# A minibinder against the thioester hydrolase YbgC

The target is the acyl-CoA thioester hydrolase YbgC from Planctomycetota, or possibly one domain of it.

Target sequence: MLSEHTLQFRVEYFQTDGQRRVHHGNYIDFFERGRVEMLRAAGMNYKDLEAEGLMLVVTEMNVKYFAAAEFDDLLTQTTRTLEIRGVRIRHEYKIYRDETLLVSGESTIACVDQTGRPRRLPAFFRRTN

Starting binder: GKRYTYEFLYRGVIITISIDDDGNIEVSFKFKSPSFFMTDEELVKLNYRFVFRSIKELEEEAR

Predicted starting complex, target first:
Amino acid sequence: MLSEHTLQFRVEYFQTDGQRRVHHGNYIDFFERGRVEMLRAAGMNYKDLEAEGLMLVVTEMNVKYFAAAEFDDLLTQTTRTLEIRGVRIRHEYKIYRDETLLVSGESTIACVDQTGRPRRLPAFFRRTN
Amino acid sequence: GKRYTYEFLYRGVIITISIDDDGNIEVSFKFKSPSFFMTDEELVKLNYRFVFRSIKELEEEAR
């Protein structure tokens, strides 16, 4: 399991409001992509979790907005694993335009089965690189 | 410094939205019990529903 992953992406127009700023909620989508891509880079496709009847859901999210991103900005996002315990993983997110921090976040996600029952994280998550 | 805060309770989620003197905005989604959770997509929808308008109001009050 990687401890940190970096993703670069361009802000698309559909992610913005009528004033070309990214909607506050869309940063949560960026965070999710960061988690998905970090898993992929570490050898776990999110689709493989689903094939095992597992899903990752959010139980806590905190987002701090310092400045807005705009259409066509090139953003750099870091996603870090802060803690893995039992059925839960905590992550940290930071989104930059160049060297300027625009948004940061922290989340707790949990592993559940298709009925919503908490399940232990697969052994993959407990390995270190 | 002054800090202005709105708090909402919706379907087991406590939503806290605040702004500080520098105009920095913090949004928190915390679940009342371990049996409540949401997908990221659902959380985005909550953000649109409760946070967008509240942020505009808070920014006006912080001026």
């Amino acid at each position: 399991m990687l401890s940190e992953h970096t993703l670069q992406f361009r802000v698309e127009y559909f992610q913005t409001d009528g004033q070309r700023r990214v909607h506050h909620g869309n940063y949560i989508d960026f965070f999710e992509r960061g988690r998905v891509e970090m898993l992929r880079a570490a050898g776990m496709n999110y689709k493989d979790l689903e094939a095992e009847g597992l899903m990752l859901v959010v139980t806590e999210m905190n987002v701090k907005y310092f400045a807005a991103a705009e259409f066509d900005d090139l953003l750099t996002q870091t996603t870090r694993t802060l803690e893995i315990r039992g059925v839960r993983i905590r992550h940290e997110y930071k989104i930059y335009r160049d060297e300027t921090l625009l948004v940061s976040g922290e989340s707790t996600i949990a592993c559940v089965d298709q009925t919503g029952r908490p399940r232990r994280l697969p052994a993959f998550f407990r390995r270190t690189n | 410094g002054k800090r202005y805060t709105y708090e909402f309770l919706y379907r087991g989620v406590i939503i806290t939205i605040s702004i500080d003197d520098d105009g920095n905005i913090e949004v928190s989604f915390k679940f009342k019990s371990p049996s409540f959770f949401m997908t990221d997509e659902e959380l985005v929808k909550l953000n649109y529903r409760f946070v967008f308008r509240s942020i505009k109001e808070l920014e006006e009050e912080a001026r």

Every structure here, and every verdict on whether a mutation helps, harms or preserves binding, is computed rather than measured.

## The binder's loop

Trial 1 is F37H, which is predicted to bind about as well as the incumbent, for now the starting design. F37 lies in the binder's loop, against the target's V57, V112 and G116. Histidine keeps V57, loses V112 and hydrogen-bonds to the G116 backbone, apparently an even exchange. The incumbent keeps its phenylalanine.

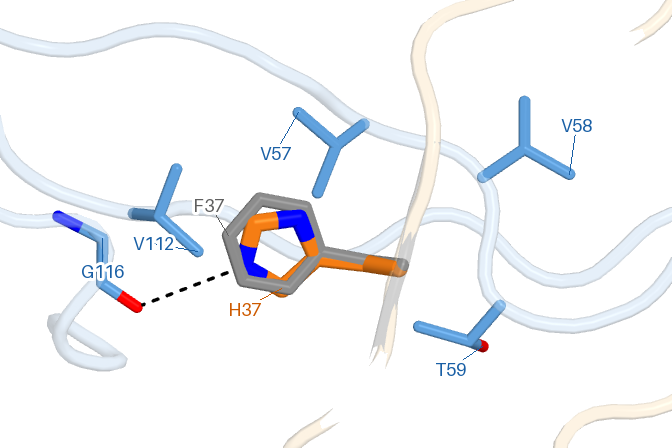
F37H beside the target's V57, V112 and G116, with the old side chain in gray, the new one in orange and target residues in blue. Only one of the repeated predictions is pictured each time, with dashes for its possible hydrogen bonds; the text counts only contacts that most of the models share.

In trial 2, the F37T variant is a weaker binder in the model. Threonine reaches only the target's V57, and a new contact between the binder's F31 and the target's V58 does not compensate. Taken with histidine, this suggests that position 37 needs the reach of a ring.

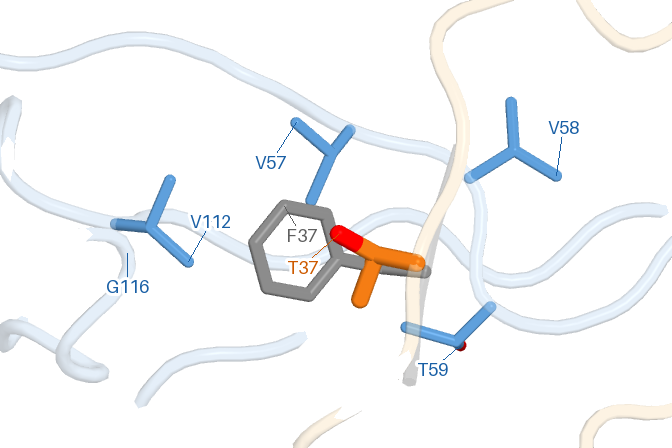
F37T with the target's V57, V112 and G116.

## The third strand and the helix

With S28N and N47T together in trial 3, affinity will probably increase. Position 28, on the binder's third strand, only grazes the target before and after. On the helix, T47 still rests against the target's H24 and G25 but lacks the asparagine's hydrogen bonds to Y65 and the G25 backbone. The contacts offer no clear reason for the gain, and neither mutation can be credited alone. Both enter the incumbent.

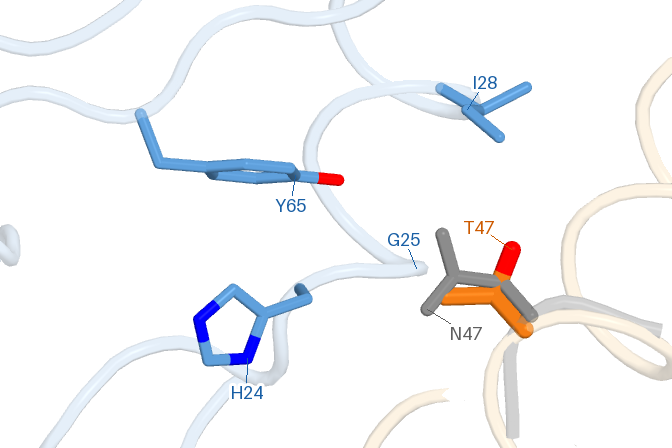
N47T with the target's H24, G25, I28 and Y65.

Trial 4, K30R, seems to leave affinity intact. In the incumbent, K30 on the third strand forms a salt bridge with the target's E60, whereas arginine finds no lasting partner. That bridge probably contributes little, though the lysine stays.

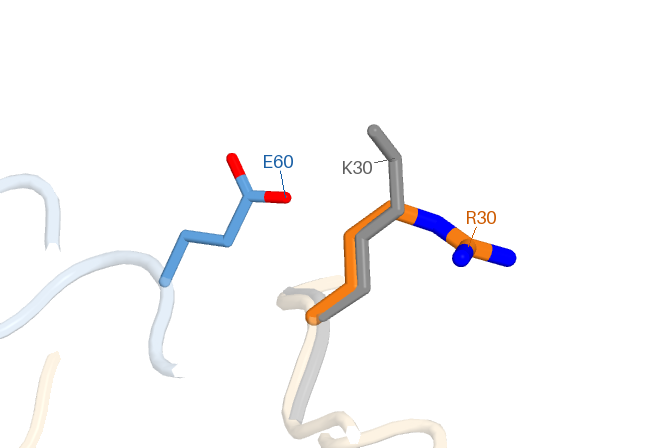
K30R and the target's E60.

With F29W and L43E in trial 5, computed binding comes out far weaker. Tryptophan preserves the strand's backbone hydrogen bond to the target's M61 and also reaches V58. On the helix, however, L43 nestles against the target's I28, V58 and M61, and glutamate loses that whole patch. The binder's M38 also loses its backbone bond to V58. A charge facing nonpolar residues is a plausible cause, but the bulkier ring may share the blame.

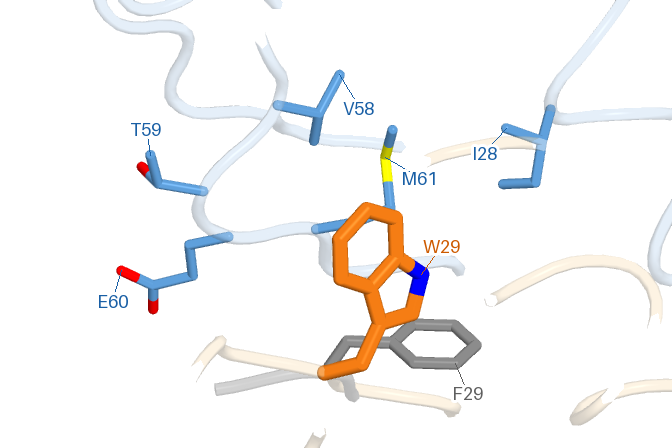
F29W with the target's I28, V58 and M61.

Trial 6, Y48N, is predicted to make a far better binder. The tyrosine on the helix touches the target's H23 and hydrogen-bonds to N26, while asparagine keeps H23 and bonds to the G25 backbone instead. The target's H24 now meets the binder's I25 and V51 in place of I55. I suspect the shorter side chain lets the helix seat more snugly. N48 is carried forward.

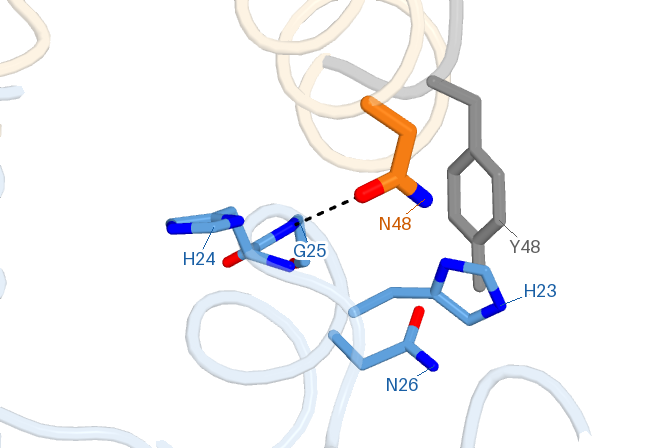
Y48N with the target's H23, G25 and N26.

## Along the helix and its neighbours

In trial 7, the variant carrying M38I and E41R is expected to bind more weakly than the incumbent. Loop residue 38 keeps its backbone hydrogen bond to the target's V58. On the helix, R41 forms a salt bridge with the target's D29, where the glutamate had no steady partner. The contacts look favorable and do not explain the loss.

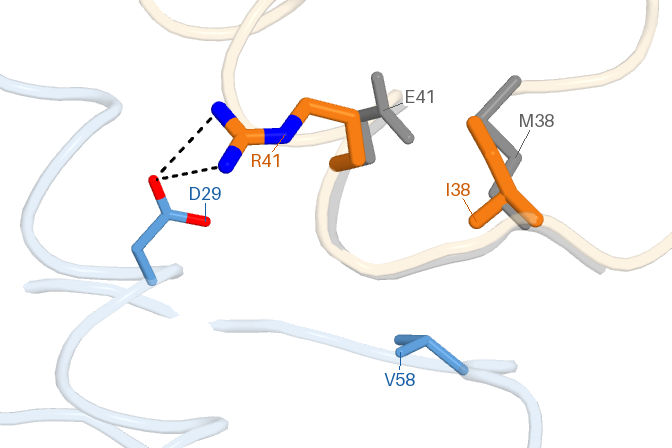
M38I and E41R with the target's V58 and D29.

With V44S in trial 8, affinity will probably decrease. V44 on the helix lies against the target's G25, N26 and I28. Serine stays by G25 and hydrogen-bonds to its backbone and to D29. Those bonds may not repay the cost of stripping water from a hydroxyl in this sheltered spot.

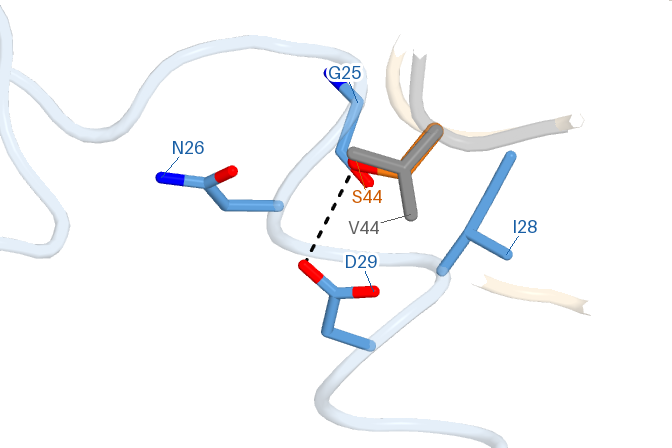
V44S with the target's G25, N26, I28 and D29.

Trial 9 combines F29S with V44S and seems to diminish affinity. S44 makes the same hydrogen bonds as before, and S29 holds the backbone bond to the target's M61 but loses the ring's contact with it. New hydrogen bonds, from the binder's F31 to the target's T59 and from N48 to the target's N26, do not rescue the pair.

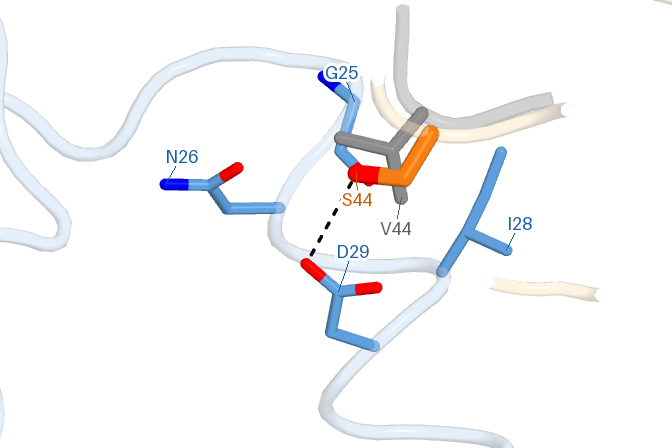
V44S with the target's G25, N26, I28 and D29.

With F52P in trial 10, modelled binding comes out far weaker. F52 has no steady target contact, and proline merely brushes the target's H24. Proline lacks the amide hydrogen a helix needs, so the damage is probably to the binder's fold. Consistent with a shift, the binder's V27 leaves the target's Y65, and R53 finds a salt bridge with the target's D17.

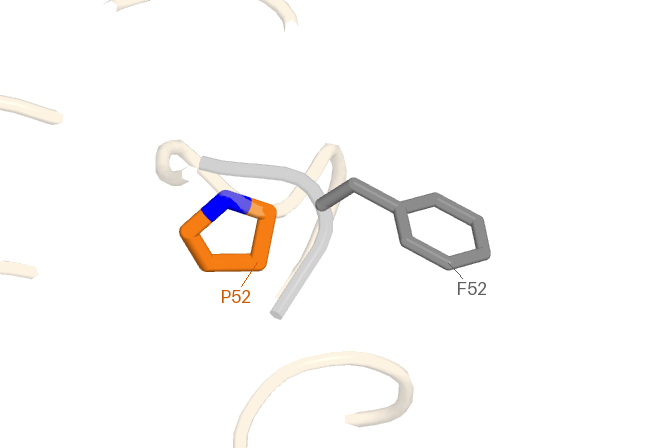
F52P, with no target residue near enough to draw.

In trial 11, N28S with T47F is predicted to leave a far poorer binder. The restored serine touches the target's N62. F47 keeps the target's H24 and G25 and extends to I28 and Y65, but the binder's I25 and V51 both lose H24. The ring may wedge the helix away, although this trial cannot separate it from the reversion at 28.

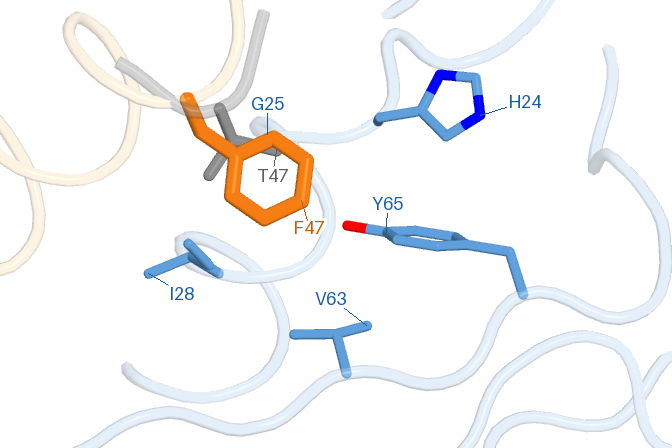
T47F with the target's H24, G25, I28 and Y65.

## The edge of the target's sheet and the helix

Trial 12 isolates F29S, and this variant is a weaker binder in the model. The backbone hydrogen bond to the target's M61 survives, but the side-chain contact goes, and the binder's T47 slips off the target's H24. Strand pairing alone is apparently not enough here, and the ring covering M61 seems to matter.

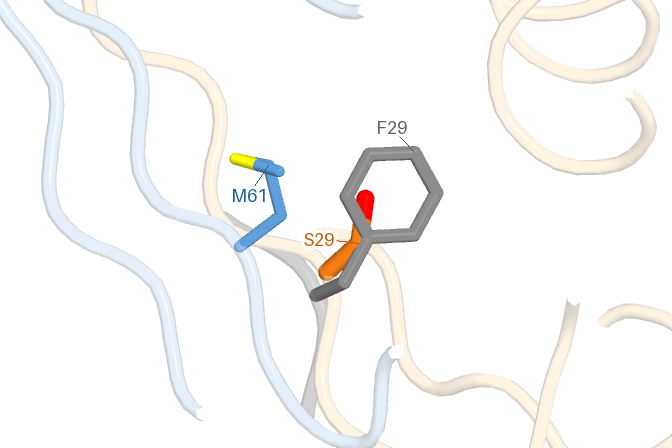
F29S and the target's M61.

With M38I alone in trial 13, affinity will probably fall. Isoleucine keeps the backbone bond to the target's V58 and even leans against that residue, so the contacts give no explanation. Perhaps a β-branched side chain strains the loop. This mutation could by itself account for the loss in trial 7.

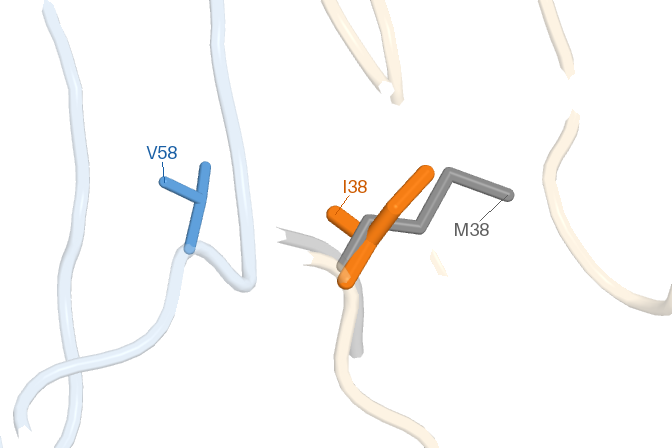
M38I and the target's V58.

Trial 14, R49M, seems to leave affinity unchanged. Neither side chain at this helix position holds a contact with the target, and both suit a helix, so removing the charge probably matters little. R49 stays.

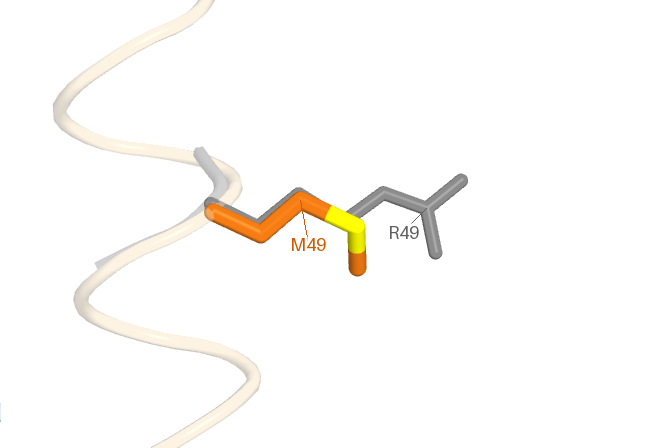
R49M, with no target residue within drawing range.

With V44A in trial 15, computed binding comes out about equal to the incumbent's. Alanine touches the target's G25 and gives up N26 and I28. Since that lost bulk is tolerated, the trouble with serine is more likely its polarity, or its lower helix propensity, than its size. V44 is retained.

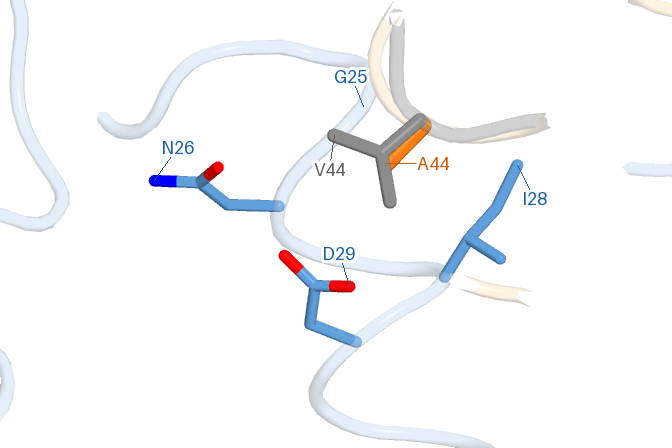
V44A with the target's G25, N26 and I28.

Trial 16 pairs M38I with F52P and is predicted to give a far poorer binder. I38 again bonds to and leans on the target's V58, P52 skims H24, and the binder's I25 loses its hold on H24. Each mutation is unfavorable alone, and the size of the drop resembles that for proline.

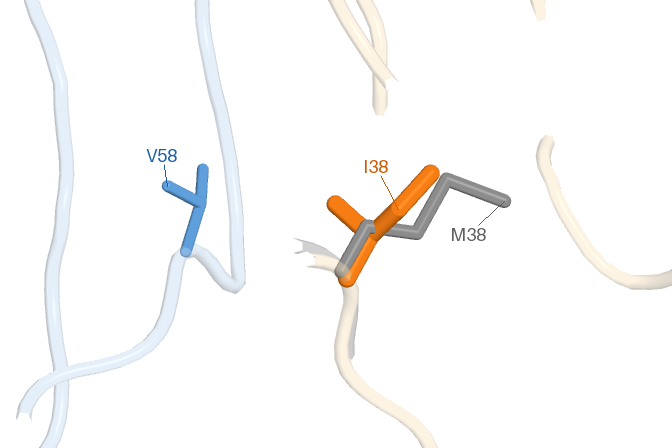
M38I and the target's V58.

## The ends of the third strand

In trial 17, the F31V variant is expected to bind no differently from the incumbent. F31 lies across the target's T59 and E60. Valine, which favors strands, keeps T59 and adds a backbone hydrogen bond to it while letting go of E60. A ring seems dispensable here, but the incumbent keeps it.

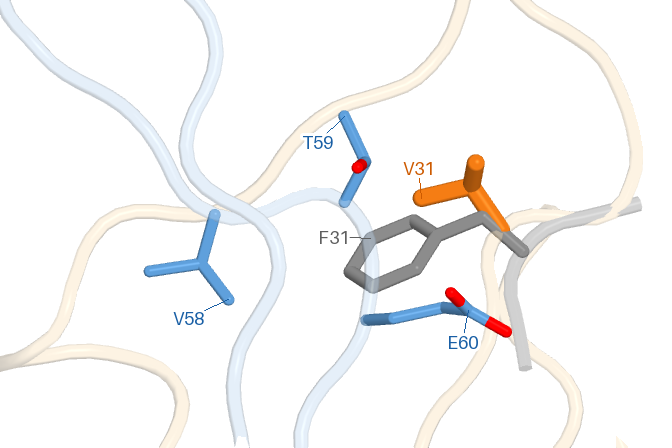
F31V with the target's V58, T59 and E60.

With N24L in trial 18, affinity will probably decrease. The binder's N24 only skirts the target's Y65 and F66, whereas leucine settles against F66. That looks like a good nonpolar match, and the contacts do not account for the result.

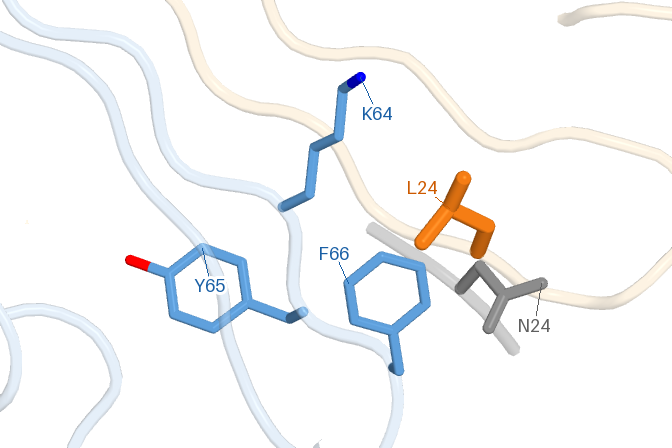
N24L with the target's K64, Y65 and F66.

## What the target wants

The best design is the one from trial 6, carrying S28N, N47T and Y48N. It is predicted to bind far better than the start, with a confidently modelled interface.

Final binder: GKRYTYEFLYRGVIITISIDDDGNIEVNFKFKSPSFFMTDEELVKLTNRFVFRSIKELEEEAR

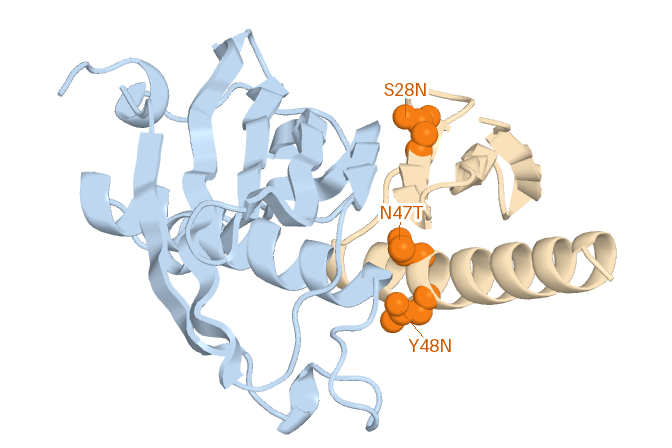
The final complex, with the target in pale blue, the binder in pale orange and the side chains that differ from the start as orange spheres.

The predictions favor a binder that extends the target's sheet, with backbone bonds from I25, V27 and F29 to the target's Y65, V63 and M61, and from M38 to its V58. They favor phenylalanine at binder position 29 and a ring, phenylalanine or histidine, at 37. Methionine is preferred to isoleucine at 38, and asparagine to leucine at 24.

On the binder's helix, the favored pattern is compact side chains facing the target's H23 to G25: valine or alanine at 44, asparagine at 48, and threonine at 47, the last supported only alongside N28. L43 covers the target's nonpolar I28, V58 and M61, while D40 forms a salt bridge with its R35, a pairing no trial tests. Binder positions 30, 31 and 49 tolerate the substitutions tried.

The predictions argue against proline at 52, serine at 29 or 44, and threonine at 37. Glutamate at 43 and large rings at 47 or in place of F29 are suspect, though each appears only with a second mutation. Extra contacts repeatedly fail to improve predicted binding, which seems to depend more on how well the helix and strand sit together against the target.